The target is the DUF4314 domain-containing protein from Selenomonas.

Target sequence: MKFLSREHIKILRKKYLAGTVVELISMEDTQAPPAGTLGMVWGVDGAGSILVCWRNGFFLSLIPEVDEFRIMKSVNKKSSHQQ

Starting binder, a 94-residue minibinder: SELRERVRIFNAKMFVLIMRLMKEFKDDEEGQEKLRRLIDALKDLLRAMRDNPGDEKLIKEKVRELKRDLKKIFGPDSETFKKLEKVMDEFLNQ

In silico complex, binder last:
Amino acid sequence: MKFLSREHIKILRKKYLAGTVVELISMEDTQAPPAGTLGMVWGVDGAGSILVCWRNGFFLSLIPEVDEFRIMKSVNKKSSHQQ
Amino acid sequence: SELRERVRIFNAKMFVLIMRLMKEFKDDEEGQEKLRRLIDALKDLLRAMRDNPGDEKLIKEKVRELKRDLKKIFGPDSETFKKLEKVMDEFLNQ
């Protein structure tokens, strides 16, 4: 059970800017797209979920501490890998 | 639903166009700024689609707002705007 502070949310929002492209590695969700699917981050909500619109057109959020994904590229020149 | 499928298709086509623009503008600071403005303008629409997935009137209004914003960002006669306009108009005309 996790409670995220406003400071933690601010950190996540700086790390996952809108326009960040991610690749899904794994997620325990029956609606998850296949591993390897690309998506675009469009925000981080107040609960700390990363809001993603996937290449197949569906919305499904990433939970940073639970789901596995990597950062592929960003409009804001932020390019890093994340487990 | 038919609306949900139209939204999915819109988002998939927008994703492809945005990826192409990222490649096109890789070393183009002005282009990268326009792309940031595009993504920022898209946020309100994406939020409306997520939070109000059955509200076609609201979603269409947000697509029209996006169209106005993108026309200002890219210019009405640009090749980039014409590609974006096609995707938005396909959604609006159904």

Every structure and every binding outcome described here is computed; none has been measured in a laboratory.

## Trial 1: positions 8, 18, 35 and 49

The edits are Arg8 to Met, Ile18 to Met, Leu35 to Val and Met49 to Arg. On the binder's first helix, Arg8 hydrogen-bonds to the backbone of the target's Asn56 and lies against Gly57 and Phe58, while Ile18 touches the target's Met40. On the second helix, Leu35 meets Val75 and Met49 meets Phe59.

Carrying these four edits, the binder is probably much weaker than the starting design, which remains the incumbent. The model no longer settles on a placement, so there are no new contacts to read. One plausible factor is that methionine cannot replace arginine's polar contact at position 8, but the edits came together.

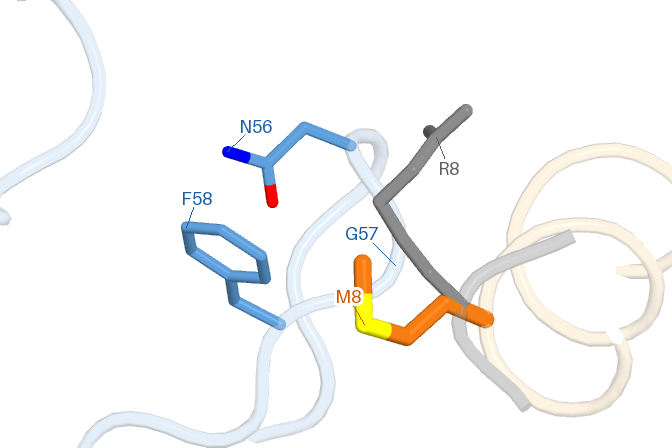
Arg8 to Met near the target's Asn56, Gly57 and Phe58, with the old side chain in gray, the new one in orange and target residues in blue. Each close-up shows one of several predicted models, with close polar atoms joined by dashes; a bond that most other predictions lack is treated as absent in the text.

## Trial 2: positions 39, 46 and 49

The edits are Ile39 to Leu, Leu46 to Asp and Met49 to Leu, all on the second helix. Ile39 sits against the target's Ala18, Gly19 and Val75; Leu46 covers Trp42 and Phe59; Met49 also reaches Phe59.

After this trio, the binder is predicted to bind far more loosely, and the incumbent stays. No dependable interface emerges. Aspartate is the most conspicuous suspect, since it puts a negative charge where a greasy side chain met two aromatic rings.

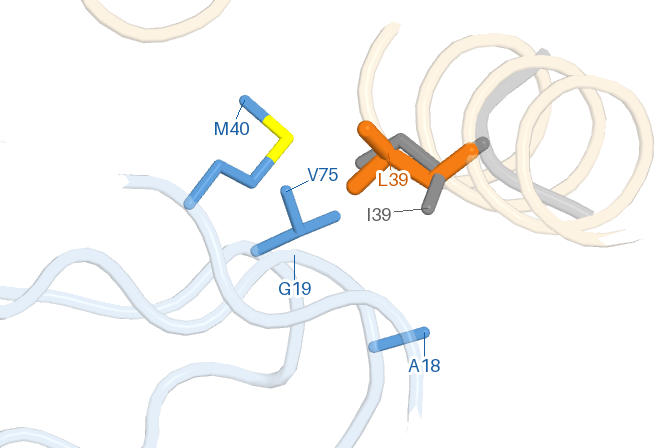
Ile39 to Leu, laid onto the earlier design's pose, near the target's Ala18, Gly19, Met40 and Val75.

## Trial 3: positions 32, 39 and 49

The edits are Gln32 to Met, Ile39 to Tyr and Met49 to Gly. Gln32 only grazes the target's Val75. Ile39 fills the space by Ala18, Gly19 and Val75, and Met49 lies on Phe59.

Mutant Gln32 to Met, Ile39 to Tyr, Met49 to Gly: target binding strongly diminished, by prediction. The incumbent stands, and the variant's placement is too uncertain to interpret. Tyrosine may be too bulky for position 39, and glycine gives up the side chain that met Phe59; the trial cannot separate the two.

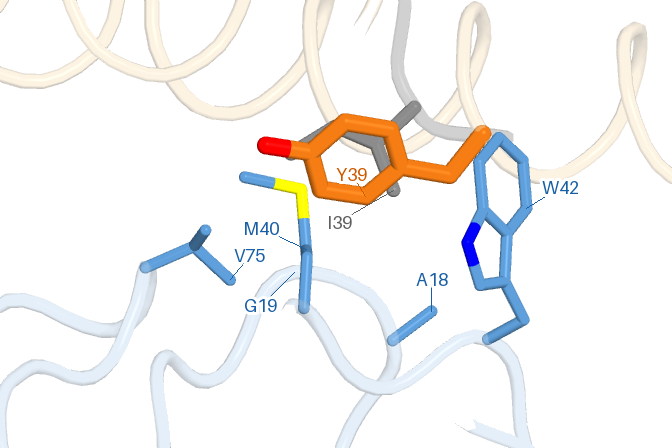
Ile39 to Tyr near the target's Ala18, Gly19, Met40, Trp42 and Val75.

## Trial 4: positions 12, 22 and 50

The edits are Ala12 to Trp, Met22 to Tyr and Arg50 to Leu. Ala12 makes slight contact with the target's Arg55, Asn56 and Gly57. Met22, further along the same helix, touches Val21, Lys73 and Val75. Arg50, on the second helix, lies against Trp42.

Binding to the target is what is examined for this variant, and the predicted result is a large loss relative to the incumbent, which is kept. The binding pose does not resolve. Tryptophan is far larger than alanine, so crowding at position 12 is a reasonable guess.

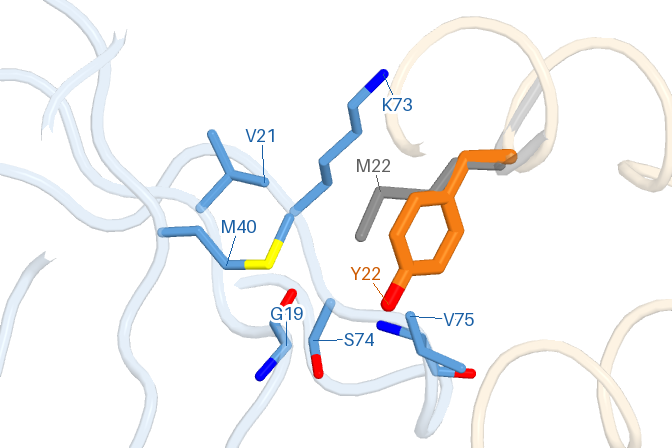
Met22 to Tyr, laid onto the earlier design's pose, near the target's Gly19, Val21, Met40, Lys73, Ser74 and Val75.

## Trial 5: positions 12, 36 and 39

The edits are Ala12 to Thr, Arg36 to His and Ile39 to Glu. Ala12 lightly meets the target's Arg55, Asn56 and Gly57; Arg36 rests on Val75; Ile39 contacts Ala18, Gly19 and Val75.

When these edits are applied, contact with the target should weaken greatly, so the incumbent is unchanged. Again the model gives no trustworthy arrangement. Glutamate probably suits position 39 poorly, because it places a charge beside largely nonpolar neighbors.

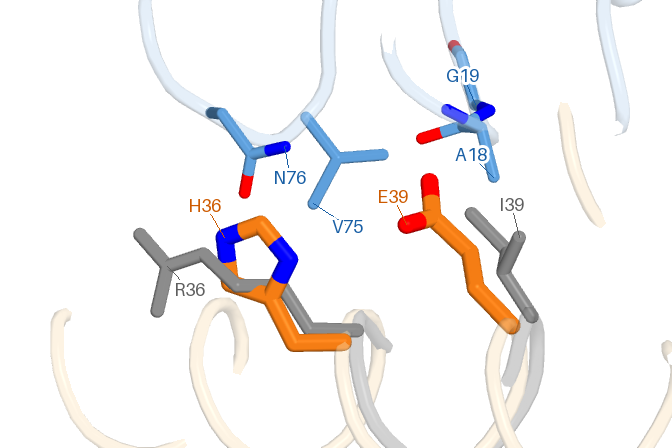
Ile39 to Glu and Arg36 to His, laid onto the earlier design's pose, near the target's Ala18, Gly19, Val75 and Asn76.

## Trial 6: positions 8, 19 and 47

The edits are Arg8 to Ser, Met19 to Tyr and Arg47 to Met. Arg8 has its hydrogen bond to the backbone of the target's Asn56 plus contacts with Gly57 and Phe58. Met19 touches Val21 and Lys73, and Arg47 lies on Trp42.

Predicted binding to the target after these edits: much reduced, tentatively. The incumbent stays. This time the interface can be read. Ser8 still touches Gly57 and Phe58 but lacks the hydrogen bond, Tyr19 trades Lys73 for Leu38, and Met47 stays on Trp42. The unedited Arg36 also loses Val75. The shorter serine may explain the missing bond, but these modest changes don't account for so large a drop.

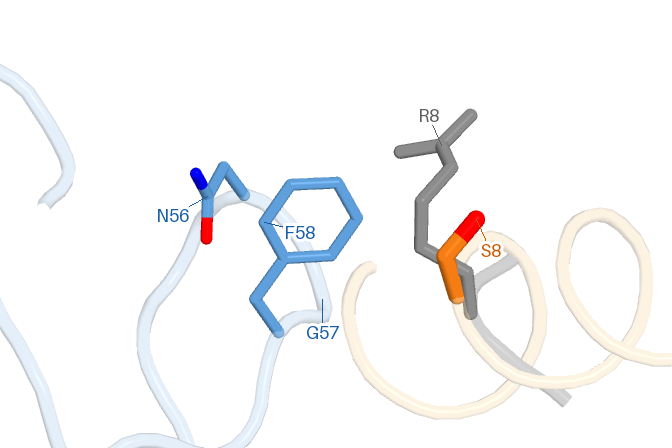
Arg8 to Ser near the target's Asn56, Gly57 and Phe58.

## Trial 7: positions 8, 22, 39 and 50

The edits are Arg8 to Met, Met22 to His, Ile39 to Val and Arg50 to Leu. The old side chains reach, in turn, the target's Asn56 backbone, Gly57 and Phe58; Val21, Lys73 and Val75; Ala18, Gly19 and Val75; and Trp42.

Carrying this set, the binder is probably far weaker than the incumbent, which is retained. The predicted complex is too unsure to show what replaces those contacts. Histidine is more polar than methionine and may fit less well beside the valines, though any of the four could contribute.

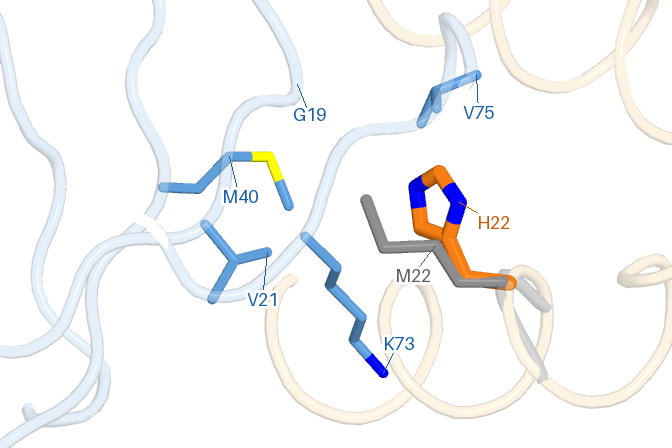
Met22 to His, laid onto the earlier design's pose, near the target's Gly19, Val21, Met40, Lys73 and Val75.

## Trial 8: positions 15, 43 and 46

The edits are Phe15 to Ala, Lys43 to Arg and Leu46 to Lys. Phe15, midway along the first helix, spans the target's Leu38, Gly39, Met40 and Arg55. Lys43 brushes Ala18 and Trp42, and Leu46 covers Trp42 and Phe59.

After these edits, the binder is expected to bind much more loosely, and the incumbent holds its place. No reliable pose is returned. Alanine removes most of a large aromatic surface and lysine adds charge at a greasy spot; either could hurt.

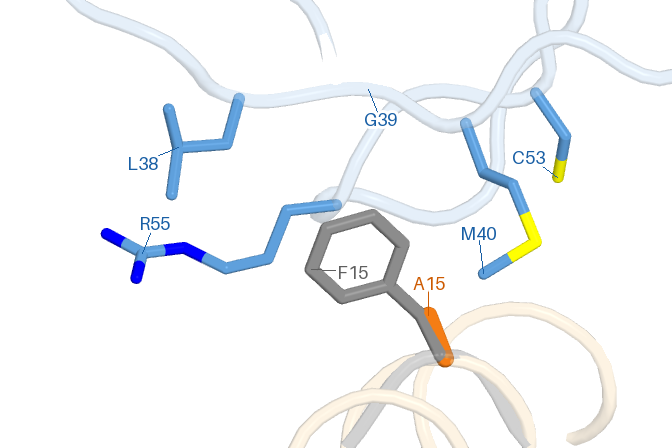
Phe15 to Ala, laid onto the earlier design's pose, near the target's Leu38, Gly39, Met40, Cys53 and Arg55.

## Trial 9: positions 11, 16 and 35

The edits are Asn11 to Tyr, Val16 to Asp and Leu35 to Tyr. Asn11 touches the target's Cys53 and Gly57, Val16 has no steady contact, and Leu35 lies on Val75.

Mutant Asn11 to Tyr, Val16 to Asp, Leu35 to Tyr: target binding enhanced, by prediction. This variant becomes the incumbent. Tyr11 hydrogen-bonds to the backbone of Cys53 and also touches Arg55; Asp16 forms a salt bridge with Arg55; Tyr35 hydrogen-bonds to the backbone of Gly19 while keeping Val75. Arg8 loses its hydrogen bond, yet the whole still comes out ahead. The likely reason is the added polar pairing, including opposite charges at Asp16 and Arg55, though the edits' shares are unknown.

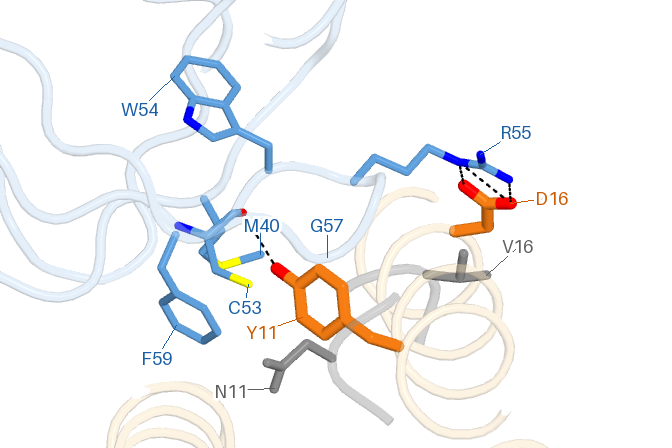
Asn11 to Tyr and Val16 to Asp near the target's Met40, Cys53, Trp54, Arg55, Gly57 and Phe59.

## Trial 10: positions 29, 35, 43 and 50

The edits are Glu29 to Asp, Tyr35 to Leu, Lys43 to Trp and Arg50 to Trp. Glu29 has no steady target contact. Tyr35 holds the Gly19 backbone and touches Val75, Lys43 grazes Ala18 and Trp42, and Arg50 lies on Trp42 and Phe59.

Binding to the target is what is examined here, and the predicted result is a large loss relative to the incumbent, which stays. The modelled interface dissolves into uncertainty. Leucine cannot make Tyr35's side-chain hydrogen bond, and two added tryptophans may crowd the second helix.

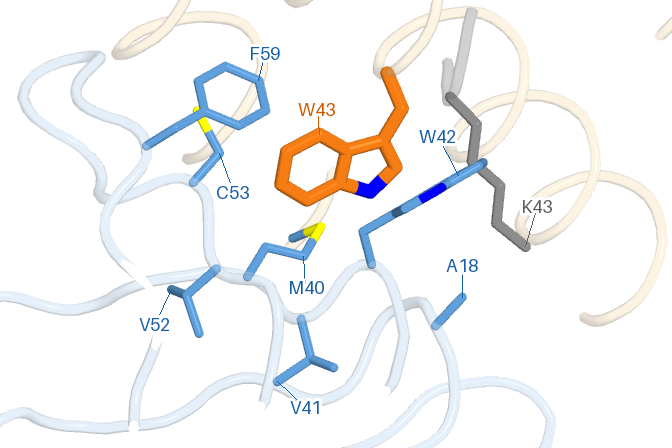
Lys43 to Trp near the target's Ala18, Met40, Val41, Trp42, Val52, Cys53 and Phe59.

## Trial 11: positions 15, 36, 43 and 46

The edits are Phe15 to Pro, Arg36 to Tyr, Lys43 to Asn and Leu46 to Val. Phe15 touches the target's Leu38, Gly39, Met40 and Arg55. Arg36 meets Val75 and hydrogen-bonds to the backbone of Asn76. Lys43 skims Ala18 and Trp42; Leu46 covers Trp42, Cys53 and Phe59.

When these edits are applied, contact with the target should weaken greatly, and the incumbent remains. The binder is modelled in a different pose. Pro15 now meets Trp42, Cys53 and Phe59, Tyr36 meets the target's Arg13, Asn43 bonds with Asp45, Ser61 and the Ser49 backbone, and Val46 touches Phe59 and Leu60. Proline tends to disrupt helices, which may contribute to the shift.

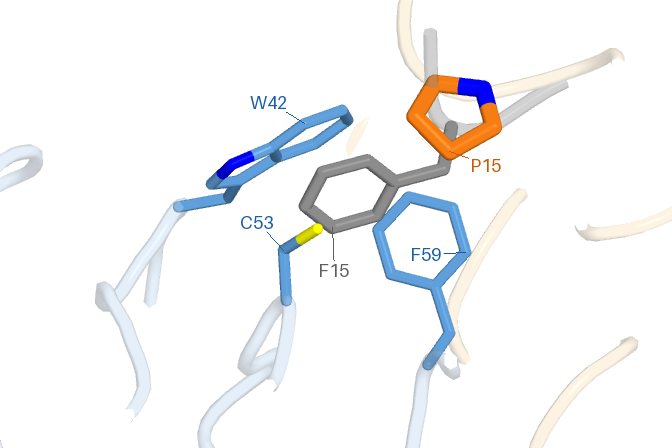
Phe15 to Pro, with the old binder laid onto the new pose, near the target's Trp42, Cys53 and Phe59.

## Trial 12: positions 15, 33, 36 and 49

The edits are Phe15 to Glu, Glu33 to Phe, Arg36 to Gln and Met49 to Arg. Phe15 again covers the target's Leu38, Gly39, Met40 and Arg55. Glu33 has no steady contact, Arg36 reaches Val75 and the Asn76 backbone, and Met49 lies on Phe59.

Predicted binding to the target after these edits: greatly reduced, tentatively. The incumbent is kept, and the variant has no dependable pose. Swapping an aromatic ring for a charged chain at position 15 probably costs nonpolar contact, even with Arg55 nearby.

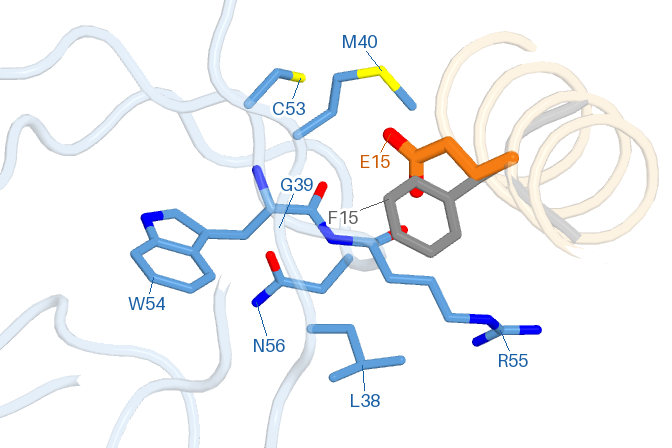
Phe15 to Glu, laid onto the earlier design's pose, near the target's Leu38, Gly39, Met40, Cys53, Trp54, Arg55 and Asn56.

## Trial 13: positions 18, 22 and 79

The edits are Ile18 to Val, Met22 to Tyr and Glu79 to Asp. Ile18 lightly meets the target's Met40, Met22 touches Val21 and Lys73, and Glu79, on the fourth helix, has no steady target contact.

Carrying these edits, the binder is probably weaker than the incumbent, which stays; the predicted loss is plain but smaller than the earlier ones. Val18 sits on Met40, and Tyr22 touches Val21 and Ser74 and hydrogen-bonds to the backbone of Met72. Asp79 remains away from the target. Since contacts are gained as well as lost, they do not explain the decline.

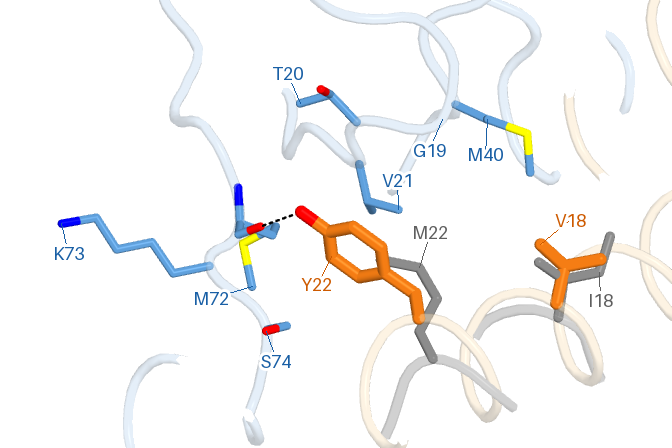
Met22 to Tyr and Ile18 to Val, with the old binder laid onto the new pose, near the target's Gly19, Thr20, Val21, Met40, Met72, Lys73 and Ser74.

## Trial 14: positions 19, 26, 43 and 46

The edits are Met19 to Val, Lys26 to Gln, Lys43 to Leu and Leu46 to Phe. Met19 touches the target's Val21, Lys26 has no steady contact, Lys43 grazes Ala18 and Trp42, and Leu46 covers Trp42, Cys53 and Phe59.

After these edits, the binder is predicted to bind more tightly, and it becomes the incumbent. Phe46 keeps its predecessor's contacts and adds Met40, while Leu43 now lies firmly on Trp42. Val19 and Gln26 make only faint contact, with Val21 and Asn76. The larger nonpolar surface around Trp42 is the likeliest reason, though the edits were not tested singly.

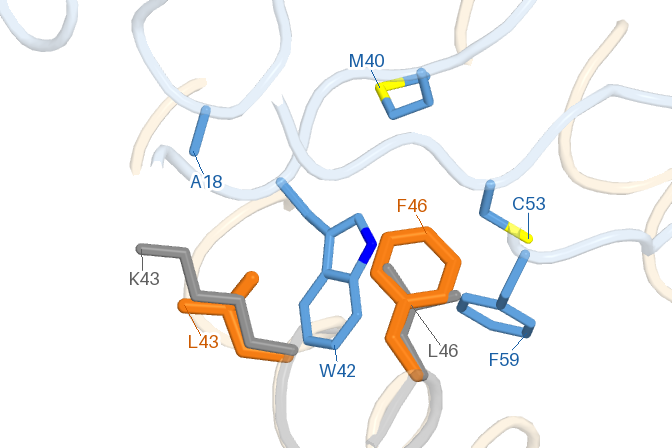
Leu46 to Phe and Lys43 to Leu near the target's Ala18, Met40, Trp42, Cys53 and Phe59.

## Trial 15: positions 11, 12, 26 and 33

The edits are Tyr11 to Arg, Ala12 to Ile, Gln26 to Tyr and Glu33 to Gly. Tyr11 bonds to the backbone of the target's Cys53 and touches Arg55, which Ala12 also meets. Gln26 brushes Asn76, and Glu33 has no steady contact.

Mutant Tyr11 to Arg, Ala12 to Ile, Gln26 to Tyr, Glu33 to Gly: target binding strongly diminished, by prediction. The incumbent stays, and no clear interface survives. Arginine at position 11 would sit near the target's own Arg55, where like charges repel, which may be part of the problem.

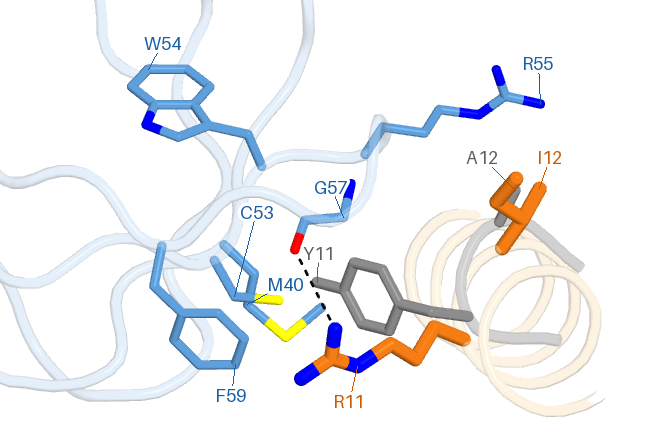
Tyr11 to Arg and Ala12 to Ile near the target's Met40, Cys53, Trp54, Arg55, Gly57 and Phe59.

## Trial 16: positions 16, 23, 36 and 46

The edits are Asp16 to Glu, Lys23 to Tyr, Arg36 to Ile and Phe46 to Ile. Asp16 has its salt bridge with the target's Arg55, Lys23 has no steady contact, Arg36 grazes Lys78, and Phe46 covers Met40, Trp42, Cys53 and Phe59.

Binding to the target is what is examined here, and the predicted result is parity with the incumbent, which is not replaced. Glu16 keeps the salt bridge, as its matching charge would suggest. Tyr23 gains Lys73, and Ile36 gains Val75 and Lys77, but Ile46 retains only Trp42 and Phe59. Arg8 recovers its Asn56 backbone bond while Tyr11 loses its bond to Cys53. Gains and losses seem to offset.

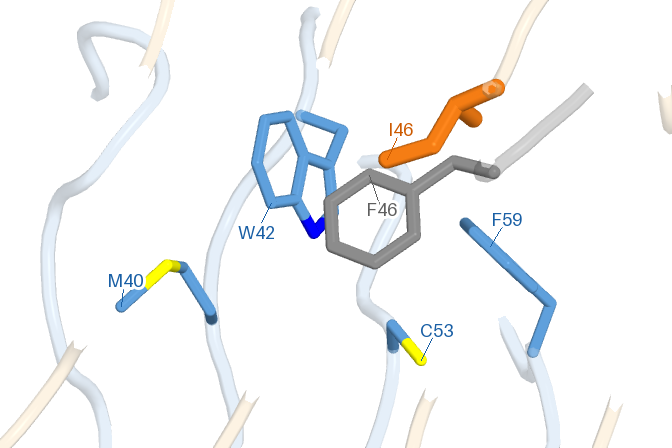
Phe46 to Ile near the target's Met40, Trp42, Cys53 and Phe59.

## Trial 17: positions 12, 33, 39 and 50

The edits are Ala12 to Phe, Glu33 to Trp, Ile39 to Leu and Arg50 to Met. Ala12 meets the target's Arg55, Glu33 has no steady contact, Ile39 touches Ala18, Gly19 and Met40, and Arg50 lies on Trp42 and Phe59.

When these edits are applied, contact with the target should weaken greatly, and the incumbent stays. The model cannot place the variant with confidence. Phenylalanine may be too large for the space Ala12 occupies, but its share of the loss is unresolved.

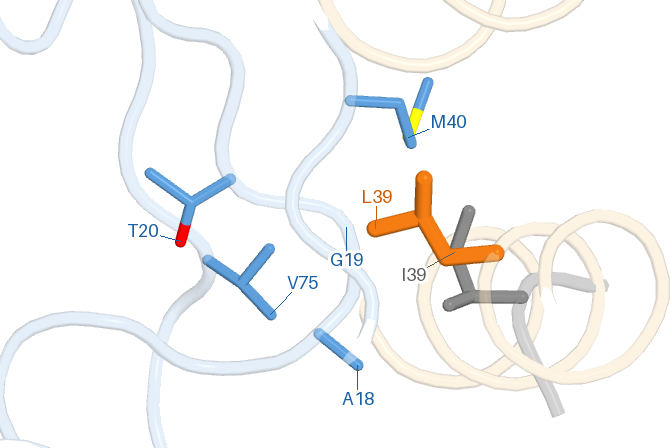
Ile39 to Leu, laid onto the earlier design's pose, near the target's Ala18, Gly19, Thr20, Met40 and Val75.

## What this target wants from a binder

The overall best is the variant from trial 14, which carries the edits of trials 9 and 14 together and is predicted to bind far better than the starting design.

Final binder sequence: SELRERVRIFYAKMFDLIVRLMKEFQDDEEGQEKYRRLIDALLDLFRAMRDNPGDEKLIKEKVRELKRDLKKIFGPDSETFKKLEKVMDEFLNQ

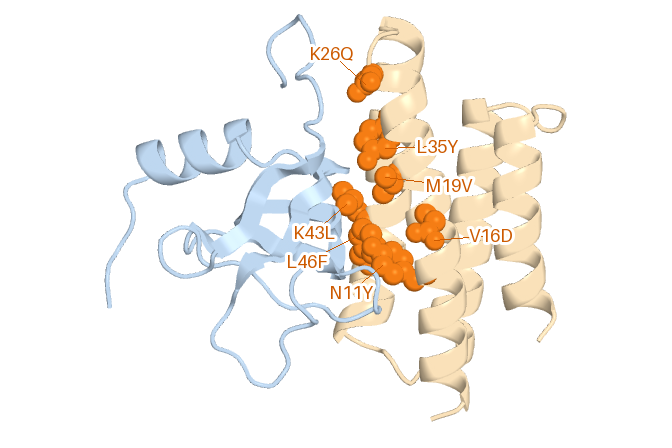
The whole final complex, with the target in pale blue, the binder in pale orange and the side chains that differ from the start as orange spheres.

The predictions favor a nonpolar patch on the second helix over the target's Trp42 and Phe59. Position 46 seems to want a sizeable nonpolar side chain: phenylalanine is in the best design and isoleucine in one of equal predicted standing, while sets with aspartate, lysine or valine there fare badly. Leucine at 43 is part of the best design; arginine, asparagine and tryptophan appear only in losing sets.

On the first helix, the predictions favor keeping Phe15 against Leu38, Gly39 and Met40, with a negative charge at 16 to pair with the target's Arg55. Aspartate and glutamate both serve there. Tyrosines at 11 and 35 add hydrogen bonds to the target's backbone, at Cys53 and Gly19, and the sets that remove either one do poorly.

Some positions are best left alone until tested singly. Every set that changes Ala12, Ile39, Met49 or Arg50 is predicted to lose heavily, which argues for keeping the original residues there. What to avoid is charge in the greasy patches and, probably, bulk at position 12. Because the edits always came in groups, these are leanings, not proven rules for each residue.